Interviewer: The target is Sjogrens syndrome scleroderma autoantigen 1 from Candidatus Methanomethylicaceae, possibly a single domain of it: MSTRDSQVKRMADLLREGATMLSQACPECKTPLFRLSSGEVICPGCNKRVVFAKPSETERVAAQAVVASGLEDVIVAKISEVQSSLQMTRDLSEIERHVGVLSSLFDLLEKVRGAKR

The starting design is a 94-residue minibinder: NNNEDLGGEEESSEEAELRALDRRIDRIIRQLFRLIRRISDSEASRSTRKDLRDEYVSILVNSPDIEEQIRKKIRLIPRLIQFLHALIILLKSQ

In silico complex, binder last:
């Protein structure tokens, strides 16, 4: 069993227990961070508690835009943007719309990846 | 969105609205399961997907009425969305 499969399993267990996945990833292992019902934030990849000095670690977008290249990278970035919006959406009509957009983006991603092979 | 006549028992407008809502929620849940499967088909993802699906089935079997079924299904949606998000973040880190 790979290390990635173990991480997916731990994340699933945390979700089953009611933990909330945060938008930030662990700076060391890049695994998504989770907030427990206790208020504690942990990294399921490192199995360590994480304390933020500042919660907005995503402000490096300008540098990422400069190095963005290839159609696949653009599609993956858009998928991430739509998913982040979906996290905040409570309205069923909007949830349905976001899921439809994600489906279309994955269709496109599969086509782009198939063309590369 | 038209009510279906169920023979000798007349369905109220409120009952028809609840059934329509339930069908819409089921559609959303199925779409979420499809997306999760498309992103990762590893053994761990299949196991986790099965656990979430078993919970969905339990809602269908064990809920005492349609209102409770709907409430439980609506609570399941954010959990599916969160798992999908975790998988997308892992995909991005590749």
């Amino acid at each position: 069993m790979s290390t990635r499969d173990s991480q997916v399993k731990r994340m699933a267990d945390l979700l089953r227990e009611g933990a909330t996945m945060l938008s930030q990833a662990c700076p060391e292992c890049k695994t998504p961070l989770f907030r427990l019902s206790s208020g504690e934030v942990i990294c399921p990849g490192c199995n360590k508690r994480v304390v933020f000095a500042k919660p907005s670690e995503t402000e490096r977008v300008a540098a990422q835009a400069v190095v963005a290249s290839g159609l696949e990278d653009v599609i993956v970035a858009k998928i991430s943007e739509v998913q982040s919006s979906l996290q905040m959406t409570r309205d069923l009509s909007e949830i349905e719309r976001h899921v439809g957009v994600l489906s279309s983006l994955f269709d496109l991603l599969e086509k782009v990846r198939g063309a590369k092979r | 969105n038209n009510n279906e006549d169920l023979g000798g028992e007349e369905e109220s407008s409120e009952e028809a609205e609840l059934r329509a809502l339930d069908r819409r929620i089921d559609r959303i849940i199925r779409q979420l399961f499809r997306l999760i499967r498309r992103i990762s088909d590893s053994e761990a993802s299949r196991s986790t997907r099965k656990d979430l699906r078993d919970e969905y089935v339990s809602i269908l079997v064990n809920s005492p009425d349609i209102e409770e079924q709907i409430r439980k299904k609506i609570r399941l949606i954010p959990r599916l969305i969160q798992f999908l998000h975790a998988l997308i973040i892992l995909l991005k880190s590749q």

How does it sit?

Designer: Its first helix lies along the target helix running from Leu92 to Glu110, mixing hydrophobic contacts with salt bridges. Its second touches target Val8 and Arg16, and its third meets a surface including Leu15, Met21, Gln83 and Phe106. The structures are modelled, so every effect on binding is a prediction rather than a measurement. Each step alters the template, meaning the best binder so far.

Interviewer: What does Arg38 to Lys do in the first helix?

Designer: It is predicted to impair binding. Arg38 rests on target Phe106 and forms salt bridges with Asp107 and Glu110, whereas the lysine variant cannot be placed reliably. Charge alone seems insufficient; arginine's broad guanidinium group may better span the acids.

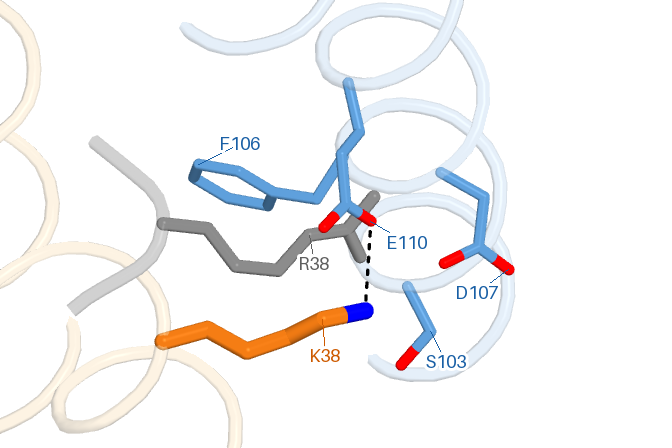
Arg38 to Lys near target Phe106, Asp107 and Glu110, with the old side chain gray, the new orange and target residues blue. Dashes in these pictures mark polar contacts in a single prediction; some don't hold up in repeat predictions, and the text doesn't count them.

Interviewer: And Arg38 to Tyr?

Designer: The modelled interface deteriorates sharply, leaving the binder's position uncertain. A ring might suit target Phe106, but cannot supply the salt bridges. Arg38 stays.

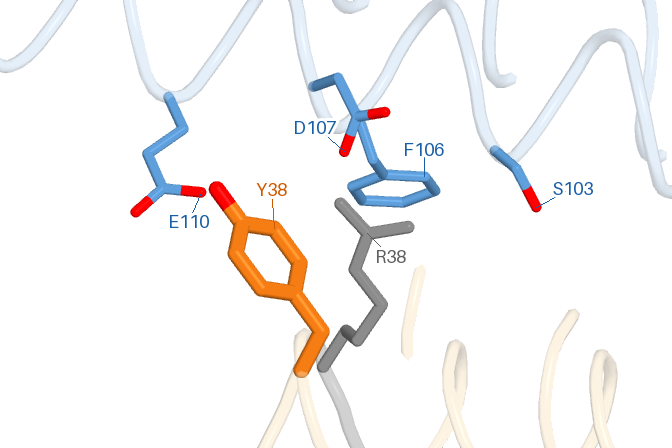
Arg38 to Tyr near target Phe106, Asp107 and Glu110.

Interviewer: What about Glu11 to Gly, Leu91 to Tyr and Lys92 to Leu together?

Designer: Predicted binding is improved, and this becomes the template. In the third helix, Leu91 lay against target Phe106; Tyr91 hydrogen-bonds to Arg113. Lys92 touched target Val76 and Ser80; its leucine successor keeps Val76, a suitably nonpolar partner. Loop position 11 has no lasting contact either way. The binder also shifts, and Leu84 leaves target Gln83, so no single replacement earns the credit.

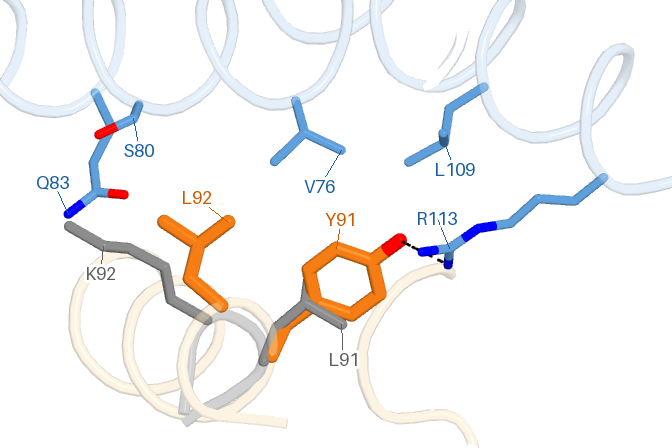
Leu91 to Tyr and Lys92 to Leu, overlaid near target Val76, Ser80 and Arg113.

Interviewer: Next, Arg27 to His, Ser47 to Thr and Pro78 to Val?

Designer: Predicted binding is greatly reduced. Arg27's salt bridge with target Glu96 gives way to a glancing contact from the shorter, mostly neutral histidine. That is a plausible cause, though positions 47 and 78, which make no stable target contact, could affect the fold.

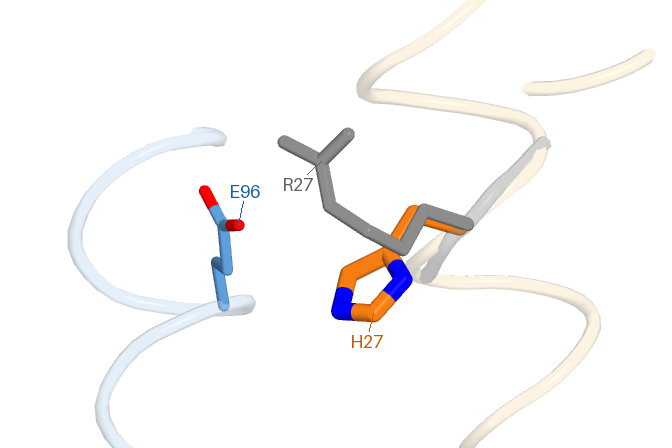
Arg27 to His, overlaid near target Glu96.

Interviewer: Ile25 to Trp, Leu35 to Glu and Ile88 to Tyr?

Designer: These are predicted to impair binding severely. Ile25 meets target Leu92, Leu35 meets Leu102 and Phe106, and Ile88 meets Gln83 and Phe106. The variant has no dependable placement, perhaps from crowding, a buried charge, or both.

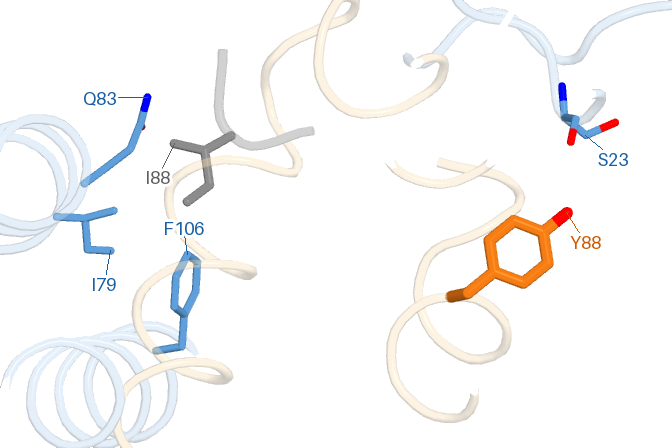
Ile88 to Tyr, overlaid near target Ile79, Gln83 and Phe106.

Interviewer: In the third helix, Ile77 to Met, Gln82 to Thr and Ala86 to Leu?

Designer: The modelled interface deteriorates badly, and the new contacts are uncertain. In the template, Ile77 touches target Ile95, Gln82 hydrogen-bonds to Gln7, and Ala86 grazes Met11, Leu15 and Met21. Threonine may fall short, or leucine may not fit.

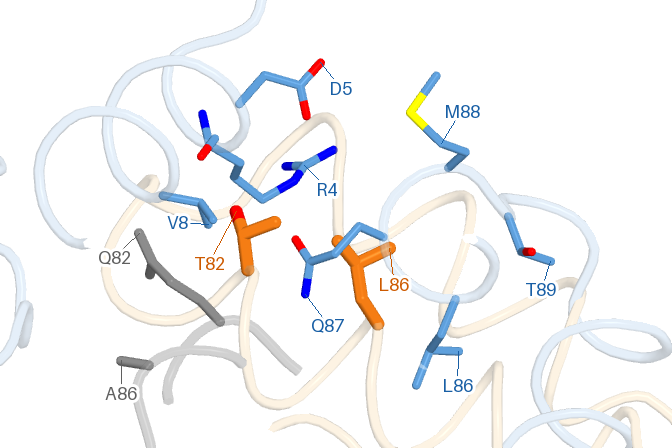
Gln82 to Thr and Ala86 to Leu, overlaid near target Arg4, Val8 and Gln87.

Interviewer: Thr48 to Leu, in the second helix?

Designer: Predicted binding is essentially unchanged. Threonine skims target Ser23, Gln24 and Ala25, while leucine settles against Ala12 and Arg16. Binder Asp51 gains a salt bridge with Arg16, and Ala86 and Leu90 reach target Met11. These additions bring no clear advantage, so the template stands.

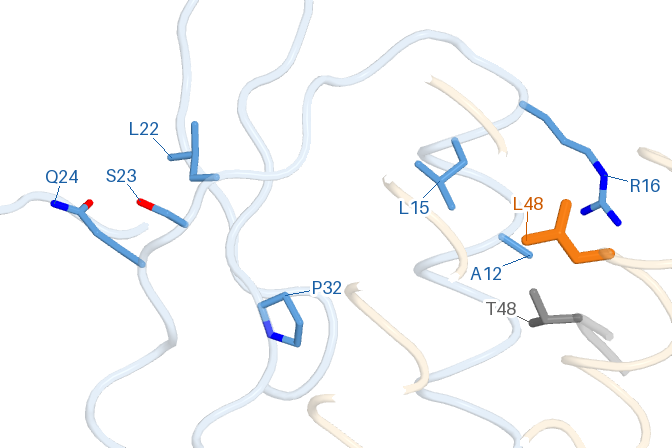
Thr48 to Leu near target Ala12, Arg16, Ser23 and Gln24.

Interviewer: How about Arg34 to Glu, Leu92 to Met and Gln94 to Ser?

Designer: Predicted binding is reduced. Methionine keeps leucine's contact with target Val76 and adds Ile79 as the binder shifts, while positions 34 and 94 have no persistent partners before or after. The contacts don't explain the loss.

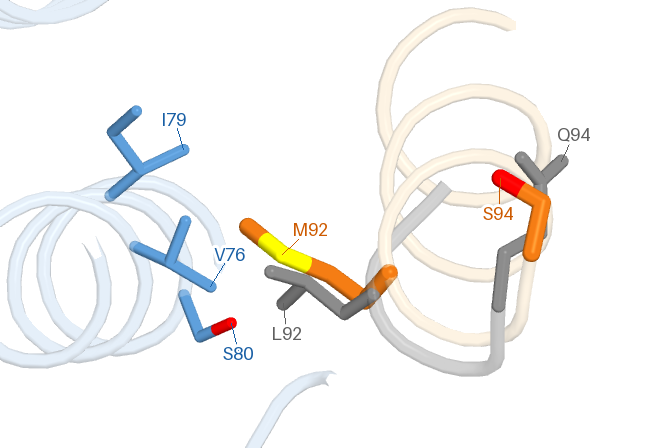
Leu92 to Met and Gln94 to Ser, overlaid near target Val76, Ile79 and Ser80.

Interviewer: Back in the first helix, Ile28 to Arg?

Designer: That is predicted to impair binding heavily. Ile28 lies against target Glu96, but the opposite charge yields no credible arrangement. With target Leu92 and Ile95 nearby, this spot probably prefers a hydrocarbon side chain.

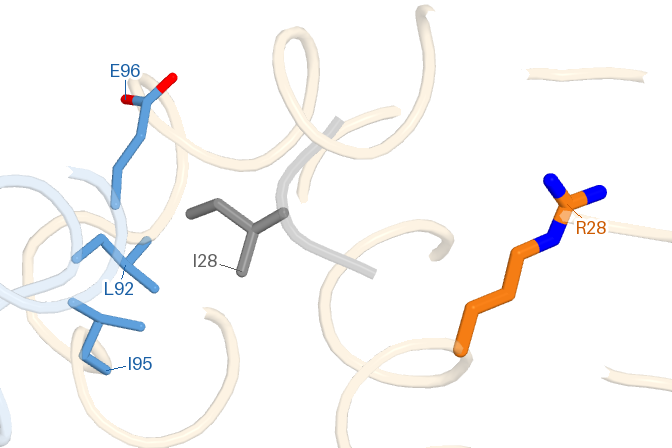
Ile28 to Arg, overlaid near target Leu92, Ile95 and Glu96.

Interviewer: And Ile28 to Gln?

Designer: Again the modelled interface deteriorates markedly, with no trustworthy placement. Glutamine is neutral, so charge alone is an unlikely explanation. Both replacements give up isoleucine's compact, nonpolar shape.

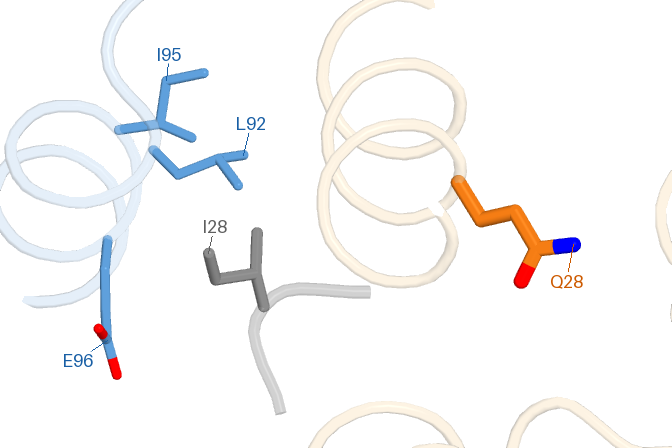
Ile28 to Gln, overlaid near target Leu92, Ile95 and Glu96.

Interviewer: Phe83 to Ile, in the third helix?

Designer: Predicted binding stays about level, although the binder moves. Neither side chain holds a target contact here, which may explain the tolerance. The template keeps Phe83.

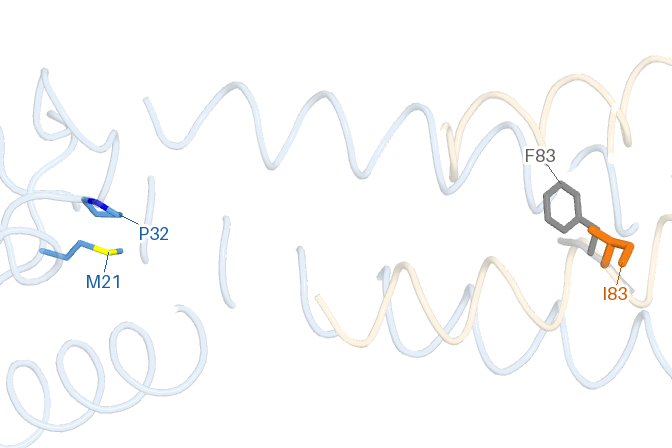
Phe83 to Ile near target Met21 and Pro32.

Interviewer: What of Gln31 to Asn, Ile39 to Tyr and Leu84 to Ile?

Designer: Predicted binding is much reduced, and the variant's position is unresolved. Ile39 sits against target Phe106, whereas Gln31 only brushes Glu96 and Val99, and Leu84 brushes Leu102. Tyrosine might crowd Phe106, but its effect isn't isolated.

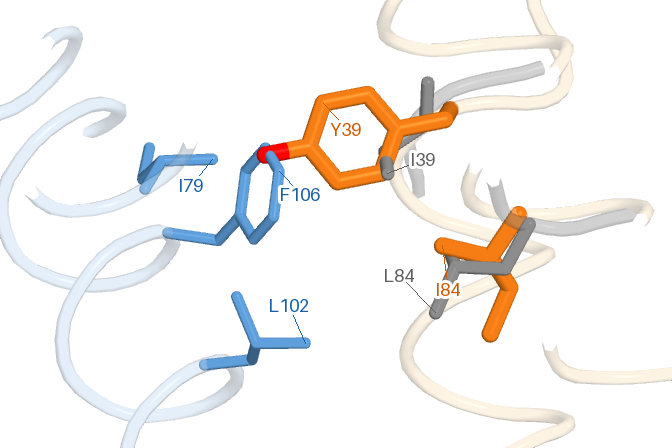
Ile39 to Tyr and Leu84 to Ile, overlaid near target Ile79, Leu102 and Phe106.

Interviewer: Ile28 to Glu, Leu87 to Trp and Tyr91 to Trp?

Designer: The modelled interface deteriorates greatly, with no reliable arrangement. Glutamate puts like charge beside target Glu96, at a position already sensitive to polar replacements. Trp91 lacks tyrosine's hydroxyl for bonding to target Arg113, and Trp87 adds bulk where leucine has no regular partner. Any could contribute.

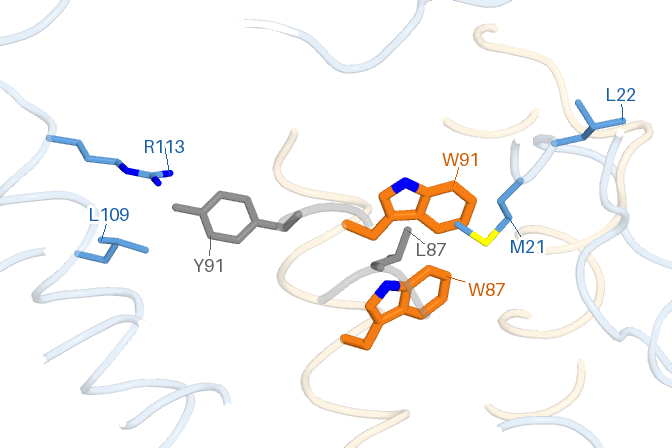
Leu87 to Trp and Tyr91 to Trp, overlaid near target Met21, Leu109 and Arg113.

Interviewer: Gln31 to Phe by itself?

Designer: It is predicted to impair binding. The ring presses against target Val99, which glutamine only grazes, but the binder shifts. Accommodating that bulk may cost more than the contact provides.

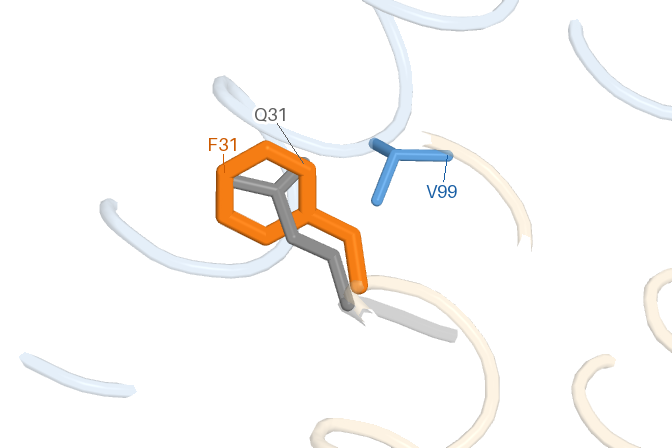
Gln31 to Phe, overlaid near target Val99.

Interviewer: Arg27 to Pro, Ser47 to Arg and Ile88 to Leu?

Designer: Predicted binding is sharply reduced, and the binder repositions. Proline loses the salt bridge with target Glu96 and may distort the first helix. Leu88 keeps target Gln83 but trades Phe106 for Ile79. Position 47 still has no stable partner. The blame cannot be divided.

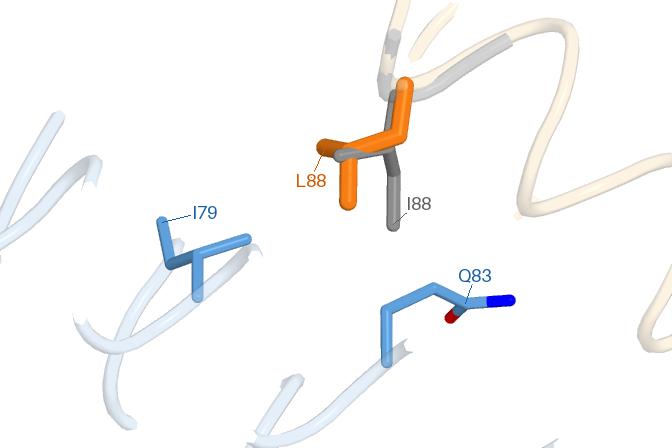
Ile88 to Leu, overlaid near target Ile79 and Gln83.

Interviewer: Ile77 to Val?

Designer: Predicted binding is practically unchanged. Valine, also branched and nonpolar, preserves the contact with target Ile95. Binder Ile28 now touches Ile95 too, and Leu90 reaches target Met11, but the template retains isoleucine.

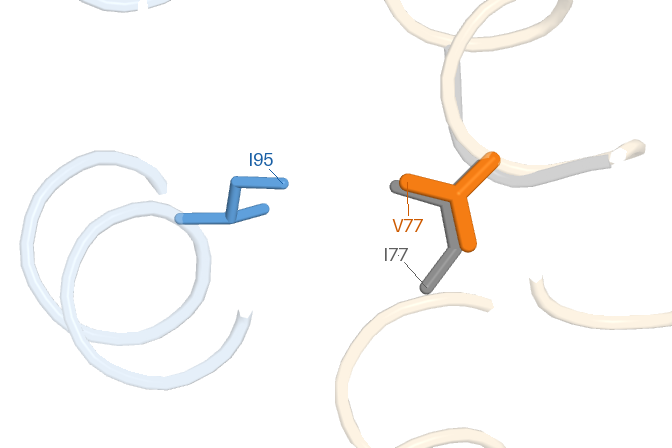
Ile77 to Val, overlaid near target Ile95.

Interviewer: Arg46 to Ala, Ile77 to Ala and Ile81 to Leu?

Designer: Together they are predicted to impair binding severely, leaving no convincing placement. Alanine may be too short for Ile77's contact with target Ile95, and leucine may alter Ile81's fit against target Leu86 and Gln87. Arg46, in the second helix, has no lasting target contact.

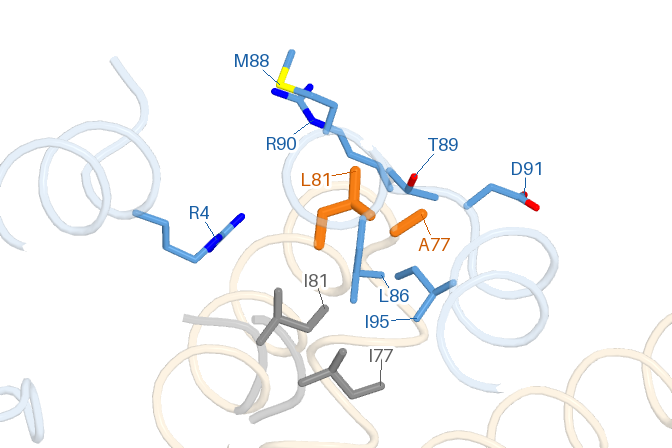
Ile77 to Ala and Ile81 to Leu, overlaid near target Leu86 and Ile95.

Interviewer: Leu90 to Val, in the third helix?

Designer: The modelled interface neither improves nor deteriorates appreciably. The binder shifts and valine meets target Val8, where leucine had no consistent partner. Either nonpolar residue seems acceptable, and Leu90 stays.

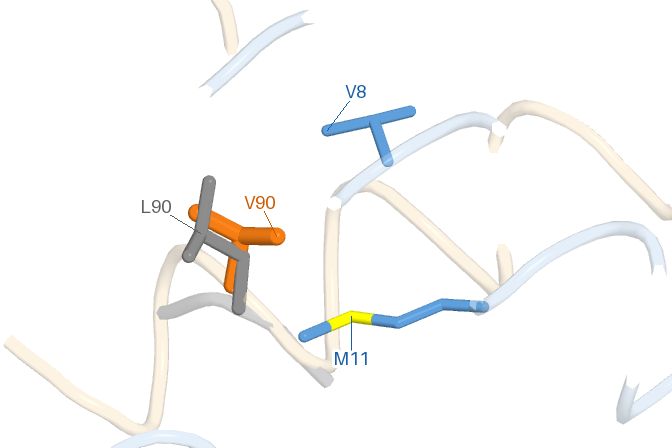
Leu90 to Val, overlaid near target Val8 and Met11.

Interviewer: His85 to Gly, in the same helix?

Designer: The modelled interface improves, making this the template. Histidine lay against target Val8, Gln83 and Gln87; glycine only skims Met21, Gln83 and Gln87. Elsewhere, binder Ser42 gains a hydrogen bond to target Asp5, Ile81 reaches Ile95, and Phe83 meets Val8. Removing the ring may let these neighbours settle closer.

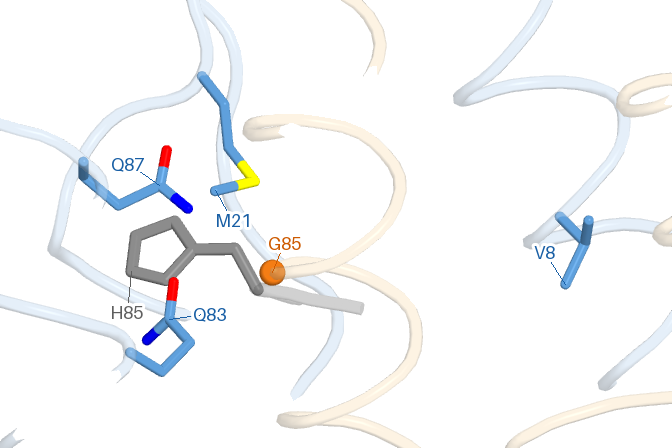
His85 to Gly near target Val8, Met21, Gln83 and Gln87.

Interviewer: Which design comes out best overall?

Designer: The one carrying Glu11 to Gly, His85 to Gly, Leu91 to Tyr and Lys92 to Leu. Its predicted binding is greatly improved over the start, and its interface is modelled with confidence.

Its sequence is: NNNEDLGGEEGSSEEAELRALDRRIDRIIRQLFRLIRRISDSEASRSTRKDLRDEYVSILVNSPDIEEQIRKKIRLIPRLIQFLGALIILYLSQ

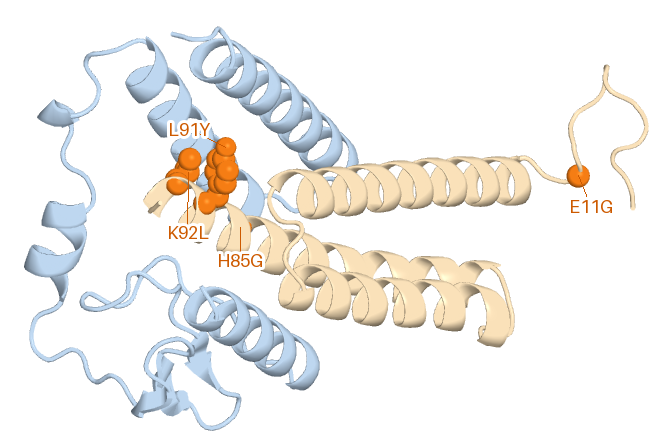
The final complex, with the target pale blue, the binder pale orange and side chains differing from the start as orange spheres.

Interviewer: So what does this target want from a binder?

Designer: The predictions favor a hydrophobic core flanked by arginines. Binder Arg38 pairs with target Asp107 and Glu110, and Arg24 and Arg27 with Glu96. Ile28 covers target Leu92, Ile39 and Ile88 meet Phe106, and Ile81 meets Leu86 and Ile95. They favor minimal bulk at binder position 85. Tyr91, bonding to target Arg113, and binder Leu92, against Val76 and Ile79, belong to the best design, though their benefit is seen only within a combined step.

Conservative nonpolar replacements at binder positions 77, 83 and 90 look tolerable. The predictions argue against polar residues at 28, lysine or tyrosine at 38, and phenylalanine at 31. Extra contacts alone do not ensure better predicted binding.